# Nanobody variants against a Streptomyces STAS domain

A leucine on a helix stood out in the binding site of this STAS domain-containing protein from Streptomyces, with nanobody side chains gathered around it. The structures and binding effects described here all came from computation rather than experiment.

Target sequence: MDAIKPAVMHITGRITPADVPRLCEELRHLLRDDGTGGGAPCEVFCDVGGLAQVNLAAVDALARLHLTARRHGSRLRLRNAGPDLLTLLDLVGLPELADAA

Starting nanobody: QVQLVESGGGVVQPGRSLRLSCAASGFTLRDNVTGWYRQAPGKQRELVASISPGDGSTNYADSVKGRFTISRDNSKNTMYLQMNSLKPEDTAVYYCATAVLRNPFGKVYWGQGTQVTVSS

The predicted pose of the binder on its target:
Amino acid sequence: MDAIKPAVMHITGRITPADVPRLCEELRHLLRDDGTGGGAPCEVFCDVGGLAQVNLAAVDALARLHLTARRHGSRLRLRNAGPDLLTLLDLVGLPELADAA
Amino acid sequence: QVQLVESGGGVVQPGRSLRLSCAASGFTLRDNVTGWYRQAPGKQRELVASISPGDGSTNYADSVKGRFTISRDNSKNTMYLQMNSLKPEDTAVYYCATAVLRNPFGKVYWGQGTQVTVSS
């Protein structure tokens, strides 16, 4: 059985609104079917352990990444999210991102 | 210094109403997402209702839809939870919470809680 490495992206530092398009493009590259494998991954992991602060831009980025993954038939899952980020996602109506992997 | 103070809890009979208040200081409610959580003995804390910054879009747990209403009075920097048609299942400690997103860094603050008991 061939072991498929999960697609992982990382969010680090302080996120600004200008970072959001770059993060979405990075995700789109991870989701792209290059014709040599078994298609786009079913799940993409987003490691947020390096996030310096939980701000509106970071939440907006995660919401847009969530929607981008869904449009490609994938599911975004968070790694290393702290309790404050998980609560914020719950408060803004994104509880599916708050599920621990 | 961010502070949230809940009030308005009490003991009431099923079918009655209560209004909870959450007075905020050290930040502006309108600019941050805020909400009400509750925790019954032996259970996990659960979101009851939340209100978004700016336009005030609301979100409710399914178990309270149609019975509870969250609102915000920006001039008093106070958030409310109107609880109608109370049931014994609504018995819990109710907490207000906020995510202060700009300064200081994205930290969630909690009030001390107010007890709501619904019993005959």
């Amino acid at each position: 059985m061939d072991a498929i490495k999960p697609a992982v992206m990382h969010i680090t530092g302080r996120i600004t609104p200008a970072d959001v398009p770059r993060l979405c493009e990075e995700l789109r590259h991870l989701l792209r079917d290059d014709g040599t494998g078994g298609g786009a991954p079913c799940e993409v992991f987003c490691d947020v352990g390096g996030l310096a602060q939980v701000n509106l831009a970071a939440v907006d980025a995660l919401a847009r990444l969530h929607l981008t993954a869904r449009r490609h038939g994938s599911r975004l899952r968070l790694r290393n999210a702290g309790p404050d980020l998980l609560t914020l996602l719950d408060l803004v109506g994104l509880p599916e991102l708050a599920d621990a992997a | 210094q961010v502070q949230l103070v809940e009030s308005g809890g009490g003991v009431v009979q099923p079918g009655r109403s209560l209004r909870l208040s959450c007075a905020a200081s050290g930040f502006t409610l309108r600019d941050n997402v805020t909400g009400w959580y509750r925790q019954a003995p032996g259970k996990q804390r659960e979101l009851v209702a939340s209100i978004s910054p700016g336009d005030g879009s609301t979100n409710y747990a399914d178990s309270v839809k149609g019975r509870f209403t969250i609102s915000r009075d920006n001039s008093k920097n106070t958030m409310y939870l109107q609880m109608n048609s109370l049931k014994p299942e609504d018995t819990a400690v109710y907490y207000c919470a906020t995510a202060v997103l700009r300064n200081p860094f994205g930290k969630v603050y909690w009030g001390q809680g107010t007890q709501v008991t619904v019993s005959s």

Numbering is sequential along each chain and follows no antibody scheme. The leucine, target Leu91, lay against binder Val33, Tyr37 and Ser50, while CDR3 reached toward the target's Gln53–Asn55 loop. Each variant was compared with its parent sequence, the best design up to that point, and changes were carried forward only where stated.

## 1. G35I/K107N

Binder Gly35 in CDR1 grazed target Leu91, and Lys107 in CDR3 grazed target Asp84. The model indicated that G35I/K107N weakened the interface. No reliable pose emerged. Isoleucine may have crowded a space suited to glycine, but neither change was tested alone.

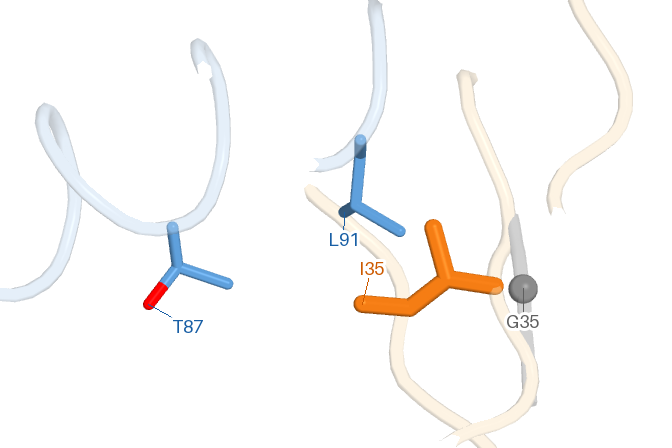
G35I overlaid on the parent's pose near target Thr87 and Leu91, with the old side chain gray, the new one orange and target residues blue. Here and below, any dashes link polar atoms that lie close in one sampled model; the text follows the consensus of the predictions, so the two can differ.

## 2. V108H

Val108 in CDR3 rested against target Asp84 and Thr87, and its backbone hydrogen-bonded to Asp84. V108H brought a predicted loss in affinity. The complex could not be modelled with confidence, though a polar ring plausibly fitted this helix surface less well than compact valine.

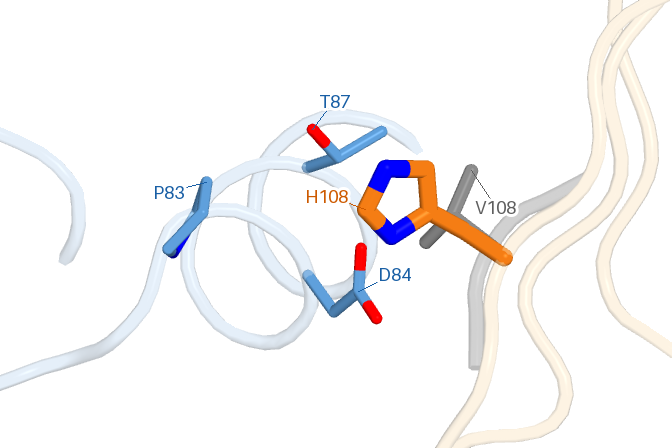
V108H overlaid on the parent's pose, beside target Pro83, Asp84 and Thr87.

## 3. G106E/V108I

Gly106 in CDR3 brushed target Val54 and Asp84, while binder Val108 lay on target Asp84 and Thr87. Upon G106E/V108I, the complex was predicted to form about as readily, and the parent sequence was kept. Glu106 settled against target Val54, and Ile108 retained valine's packing without its backbone hydrogen bond. Isoleucine, β-branched like valine, seemed tolerated, although the changes could have offset each other.

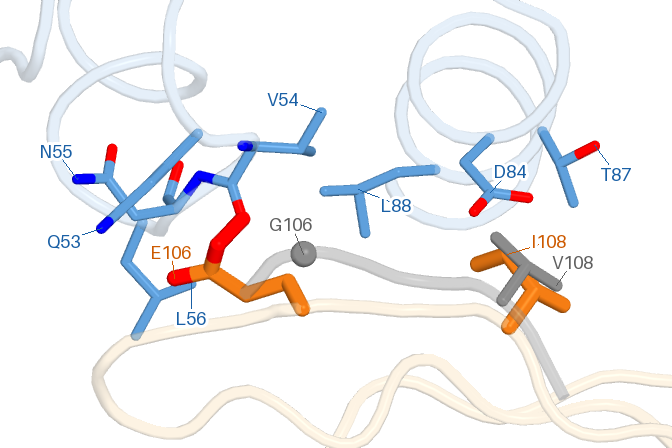
G106E and V108I with target residues including Val54, Asp84 and Thr87.

## 4. G35T/F105Y

Binder Gly35 lightly touched target Leu91, and Phe105 in CDR3 skimmed target Ala52, Gln53 and Val54. The model estimated that G35T/F105Y diminished binding. It gave no dependable pose. Crowding at position 35 was again possible, but so was a cost from tyrosine's hydroxyl.

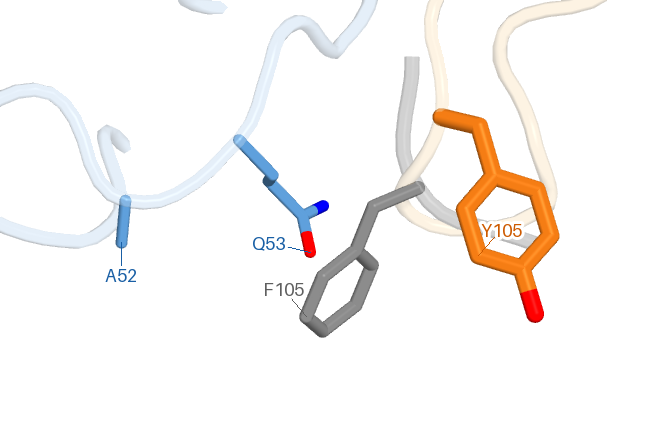
F105Y beside target Ala52 and Gln53.

## 5. L101E

Leu101 in CDR3 made hydrophobic contact with target Leu56 and Leu88. With L101E in place, predicted binding was stronger than for the parent sequence, and the change was carried forward. Glu101 lay against target Asn55 and hydrogen-bonded to the Leu56 backbone, while binder Tyr37 gained packing against target Asp90. A carboxylate can accept a bond from an exposed backbone amide, which may have outweighed the lost leucine contacts.

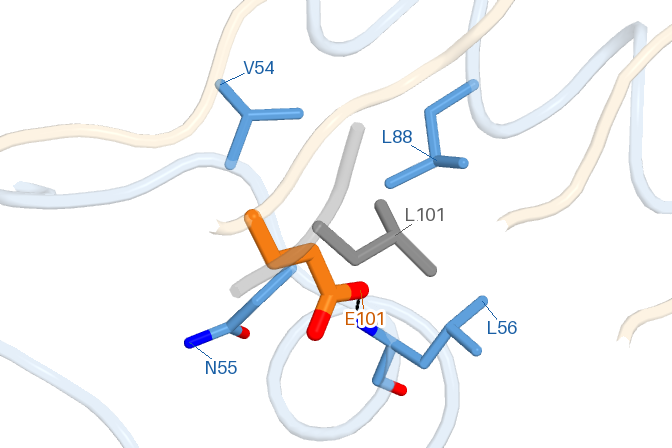
L101E among target Val54, Asn55, Leu56 and Leu88.

## 6. N59Q/P104Q

Asn59 in CDR2 made glancing contact with target Asp90 and Gly93, as did Pro104 in CDR3 with target Gln53. N59Q/P104Q behaved in the model as a severely compromised binder. No trustworthy pose resulted, and such faint original contacts did not explain the loss.

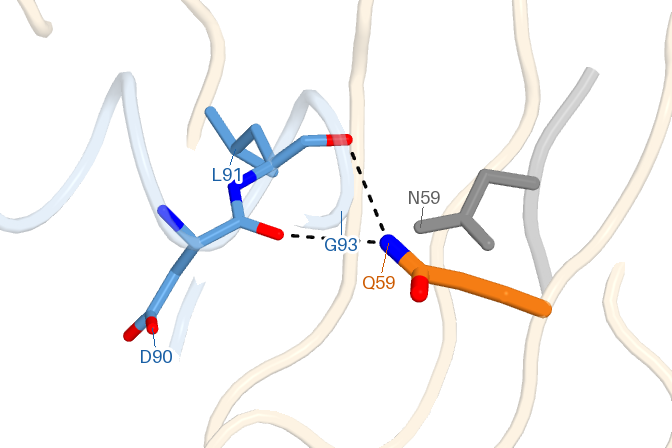
N59Q near target Asp90, Leu91 and Gly93.

## 7. P104G

Binder Pro104, at the edge of target Gln53, was changed alone. According to the model, P104G greatly weakened the interface. The pose was uncertain. Proline restricts a backbone whereas glycine frees it, so this version of CDR3 may have depended on that stiffness.

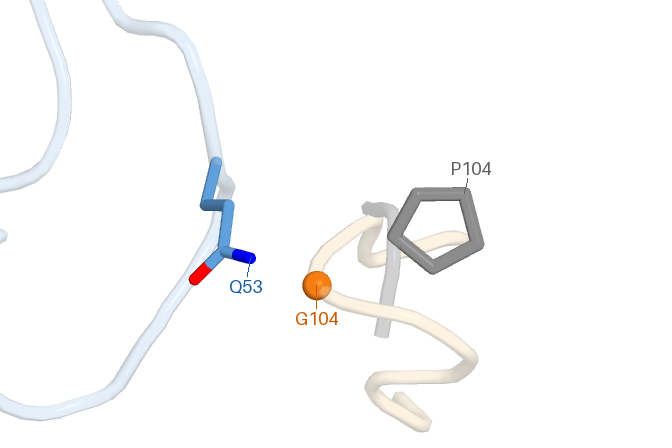
P104G overlaid on the parent's pose, near target Gln53.

## 8. E101N/V108Y

Binder Glu101 engaged target Asn55 and the Leu56 backbone, and binder Val108 sat on target Asp84 and Thr87. E101N/V108Y showed a large loss in computed affinity. No convincing pose was found. Asparagine may have fallen short of glutamate's hydrogen bond, or tyrosine may have been too bulky beside the helix.

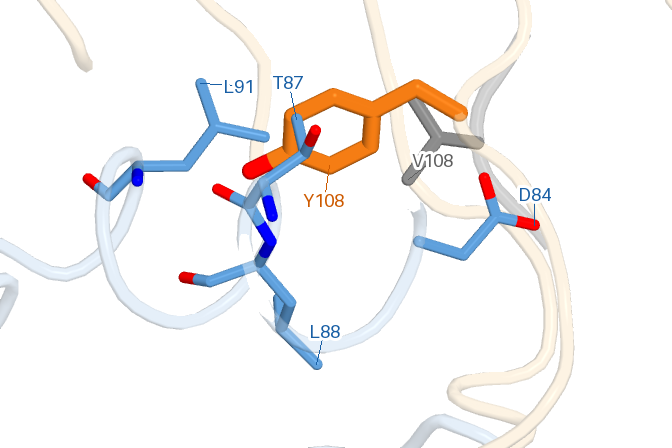
V108Y overlaid on the parent's pose, with target Asp84, Thr87, Leu88 and Leu91.

## 9. E101I/P104Q/V108Y

These CDR3 changes replaced Glu101 by target Asn55 and Leu56, Pro104 near target Gln53, and Val108 on target Asp84 and Thr87. Upon E101I/P104Q/V108Y, the complex was expected to form far less readily. Its geometry was unresolved, and a lost hydrogen bond, a looser loop or added bulk could each have contributed.

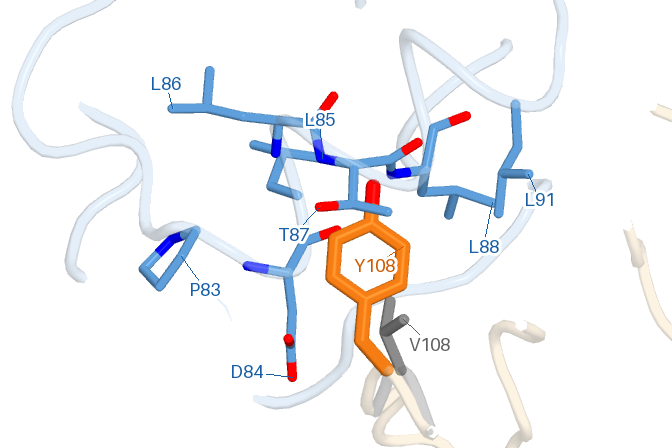
V108Y overlaid on the parent's pose, along target Pro83 to Leu88 and Leu91.

## 10. F105I

Binder Phe105 only skimmed target Ala52 and Gln53. The model estimated that F105I sharply diminished binding. There was no reliable pose to inspect. With so little contact to lose, the cause may have been β-branching that disturbed the loop's shape.

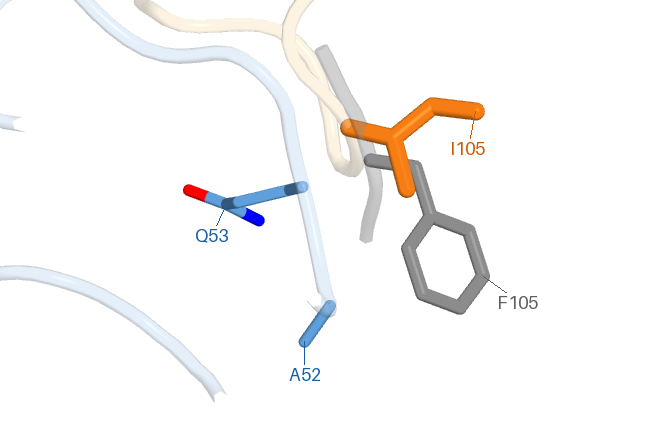
F105I beside target Ala52 and Gln53.

## 11. G106Y

Binder Gly106 lay just within reach of target Gln53 and Val54. With G106Y in place, modelled binding was weaker than for the parent sequence. Tyr106 formed a backbone-to-backbone hydrogen bond with target Val54 and pressed against Asn55, Leu56 and Leu88, while binder Glu101 lost its packing on target Asn55. The surrounding loop may have accommodated the ring only at a cost.

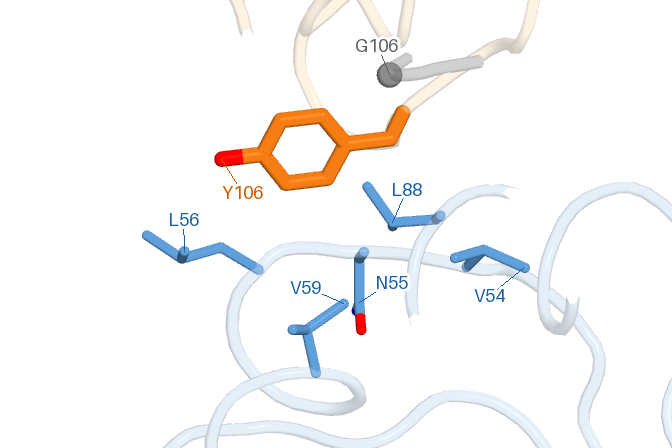
G106Y with the parent overlaid on the new pose, among target Val54, Asn55, Leu56, Val59 and Leu88.

## 12. F105L

Binder Phe105, in marginal contact with target Ala52 and Gln53, became leucine. F105L behaved as a compromised binder in the prediction. Leu105 grazed target Gln53 and Val54, and binder Tyr37 lost its packing against target Asp90. The penalty was smaller than for isoleucine, consistent with β-branching being an extra burden here.

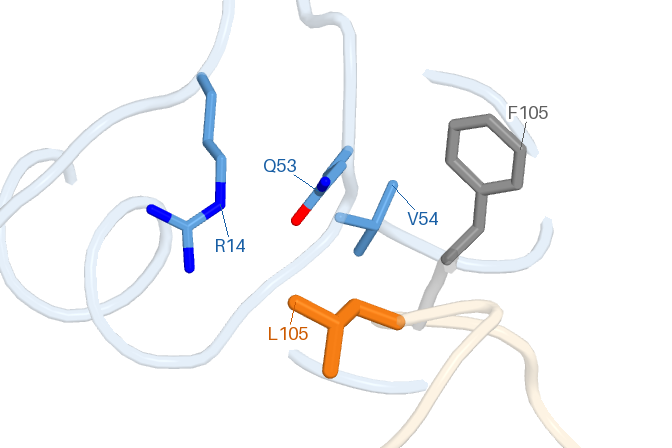
F105L with the parent overlaid on the new pose, near target Arg14, Gln53 and Val54.

## 13. T34S/P104G/G106Y

Thr34 in CDR1 brushed target Leu91, binder Pro104 brushed target Gln53, and binder Gly106 brushed target Gln53 and Val54. The model indicated that T34S/P104G/G106Y strengthened the interface, and all three changes joined L101E in the parent sequence.

Tyr106 again paired its backbone with target Val54 and covered Asn55, Leu56 and Leu88. Ser34 only grazed target Leu91, and Gly104 target Asn55. The binder lost Val33's packing on target Val92, Tyr37's packing on target Asp90 and Ser50's hydrogen bond to the target Leu91 backbone.

P104G and G106Y had each been unfavorable alone. Glycine may have let the loop seat the tyrosine, which in turn anchored the freer loop, although a contribution from T34S could not be excluded.

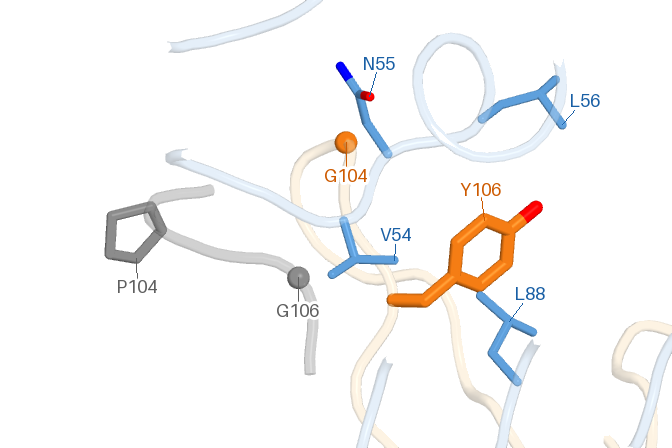
G106Y and P104G with target Val54, Asn55, Leu56 and Leu88.

## 14. V33W/F105N

Val33 in CDR1 rested on target Leu91, and binder Phe105 now lay against target Gln53. V33W/F105N gave a predicted gain in affinity and became the parent sequence. Trp33 spanned target Leu91 and Val92, while Asn105 kept the contact with target Gln53 and hydrogen-bonded to the Val54 backbone. Broader hydrophobic cover on the helix and a polar partner for the loop could both have helped, but their effects were not separated.

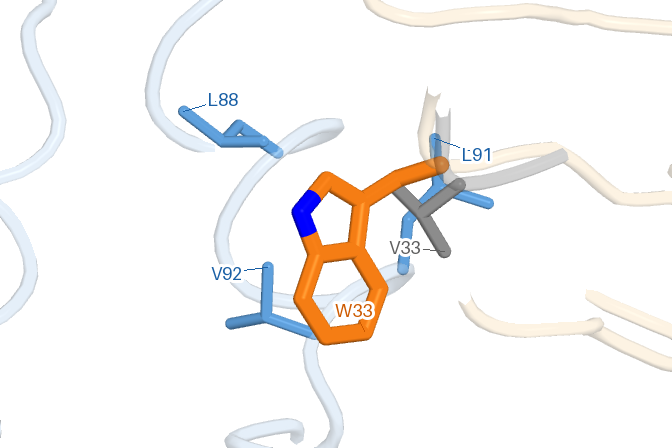
V33W beside target Leu88, Leu91 and Val92.

## 15. N103H/G104V/Y106R

In CDR3, Asn103 grazed target Gln53, and Gly104 grazed target Gln53 and Asn55. Binder Tyr106 bonded to target Val54 and covered it along with Asn55, Leu56 and Leu88. Upon N103H/G104V/Y106R, the modelled complex formed less readily.

His103 made no stable contact, while Val104 lay on target Gln53 and bonded through its backbone to Asn55. Binder Asn105 lost its packing on target Gln53. Arg106 kept the backbone bond but packed only against target Leu88, so reduced cover of this largely nonpolar patch was one plausible cause.

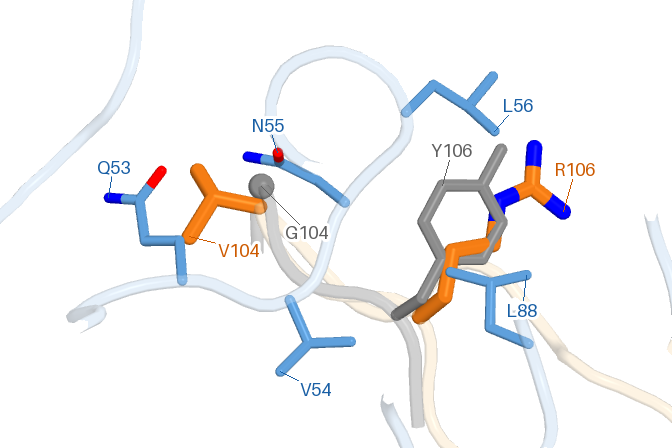
Y106R and G104V with target Gln53 to Leu56 and Leu88.

## 16. G104R/K107G

Binder Gly104 lightly touched target Gln53 and Asn55, and binder Lys107 just reached target Asp84. The model estimated that G104R/K107G diminished binding. Arg104 came close to target Arg14, suggesting repulsion between like charges. Gly107 still grazed target Asp84, though removing a positive charge near that acid may also have mattered.

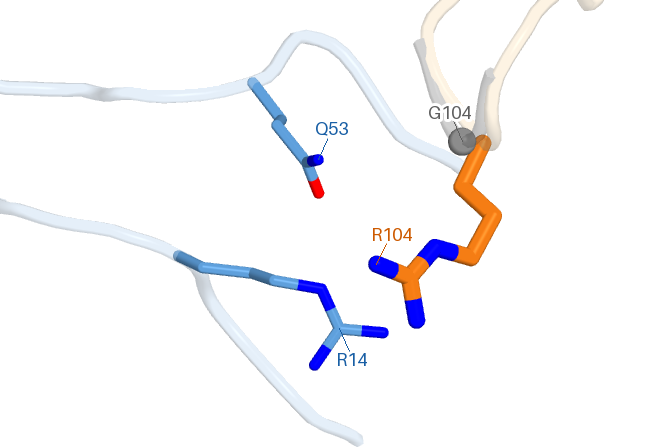
G104R near target Arg14 and Gln53.

## 17. S50G/N105F/V108L

Ser50 in CDR2 lay against target Leu91, binder Asn105 engaged target Gln53 and Val54, and binder Val108 sat on target Asp84 and Thr87. With S50G/N105F/V108L in place, predicted binding was far weaker than for the parent sequence.

Gly50 scarcely reached target Leu91, Phe105 leaned on target Arg14 and Gln53 without asparagine's hydrogen bond, and Leu108 kept valine's partners. Binder Tyr37 switched its hydrogen bond from target Asp90 to the Thr87 backbone, binder Tyr106 traded packing on target Val54 for Val59, and binder Leu47 reached target Leu91. Together these suggested a shift in how the nanobody sat.

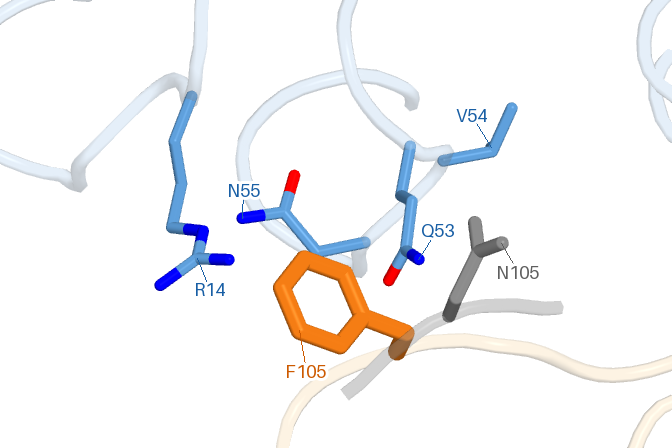
N105F with target Arg14, Gln53, Val54 and Asn55.

## 18. V108L

Binder Val108, on target Asp84 and Thr87, was changed alone. V108L behaved in the model as a badly compromised binder. Leu108 added contact with target Leu88, but binder Tyr37 and Tyr106 switched partners as in the preceding variant. Leucine alone was thus enough for those switches, perhaps because its more distant branch point wedged the surfaces out of register.

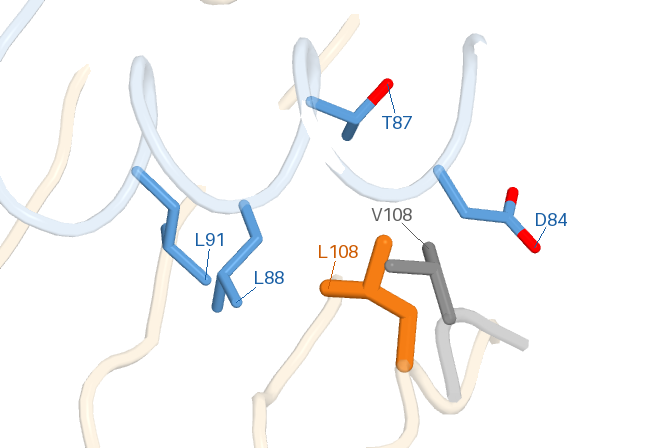
V108L against target Asp84, Thr87, Leu88 and Leu91.

## 19. S34E/G104Y/N105F

Binder Ser34 brushed target Leu91, and binder Gly104 brushed target Gln53 and Asn55. Binder Asn105 held target Gln53 and the Val54 backbone. The model indicated that S34E/G104Y/N105F greatly weakened the interface. All three new residues made only faint contact, and binder Tyr106 lost its packing on target Val54. Losing asparagine's hydrogen bond or glycine's freedom may have unsettled CDR3.

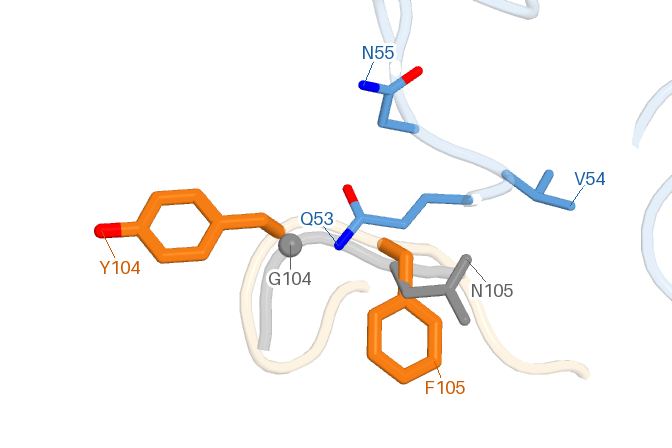
N105F and G104Y beside target Gln53, Val54 and Asn55.

## The best design and the target's preferences

Variant 14 was the best overall. It carried V33W/T34S/L101E/P104G/F105N/G106Y relative to the start and was predicted to bind far better, with a confidently modelled interface.

Final sequence: QVQLVESGGGVVQPGRSLRLSCAASGFTLRDNWSGWYRQAPGKQRELVASISPGDGSTNYADSVKGRFTISRDNSKNTMYLQMNSLKPEDTAVYYCATAVERNGNYKVYWGQGTQVTVSS

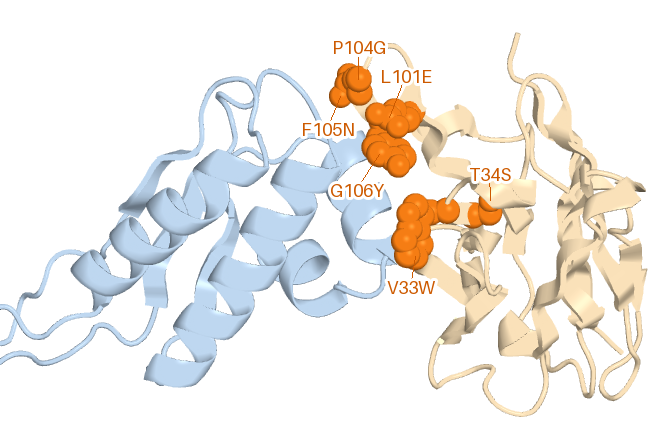
The final complex, with the target pale blue, the binder pale orange and side chains that differ from the start as orange spheres.

On the target's helix, the predictions favored a broad aromatic residue, Trp33, over target Leu91 and Val92, supported by Ser50. Framework Tyr37 lay on target Thr87 and Leu91 and hydrogen-bonded to Asp90, with binder Leu47 on target Asp90 and binder Trp110 on target Thr87. Binder position 108 suited a compact β-branched residue against target Asp84 and Thr87.

At the target's loop, they favored hydrogen bonds to the Val54 backbone from binder Asn105, which is small and polar, and Tyr106, which also covered target Leu56 and Leu88. That tyrosine was part of a gain only when introduced with Gly104 and Ser34. Glutamate was preferred to leucine at binder position 101, although it was not among the final design's main contacts.

The predictions argued against leucine or histidine at binder position 108 and aliphatic residues at 105. On the weaker evidence of combined changes, they also disfavored tyrosine at 108, enlarging binder Gly35 and placing positive charge near target Arg14.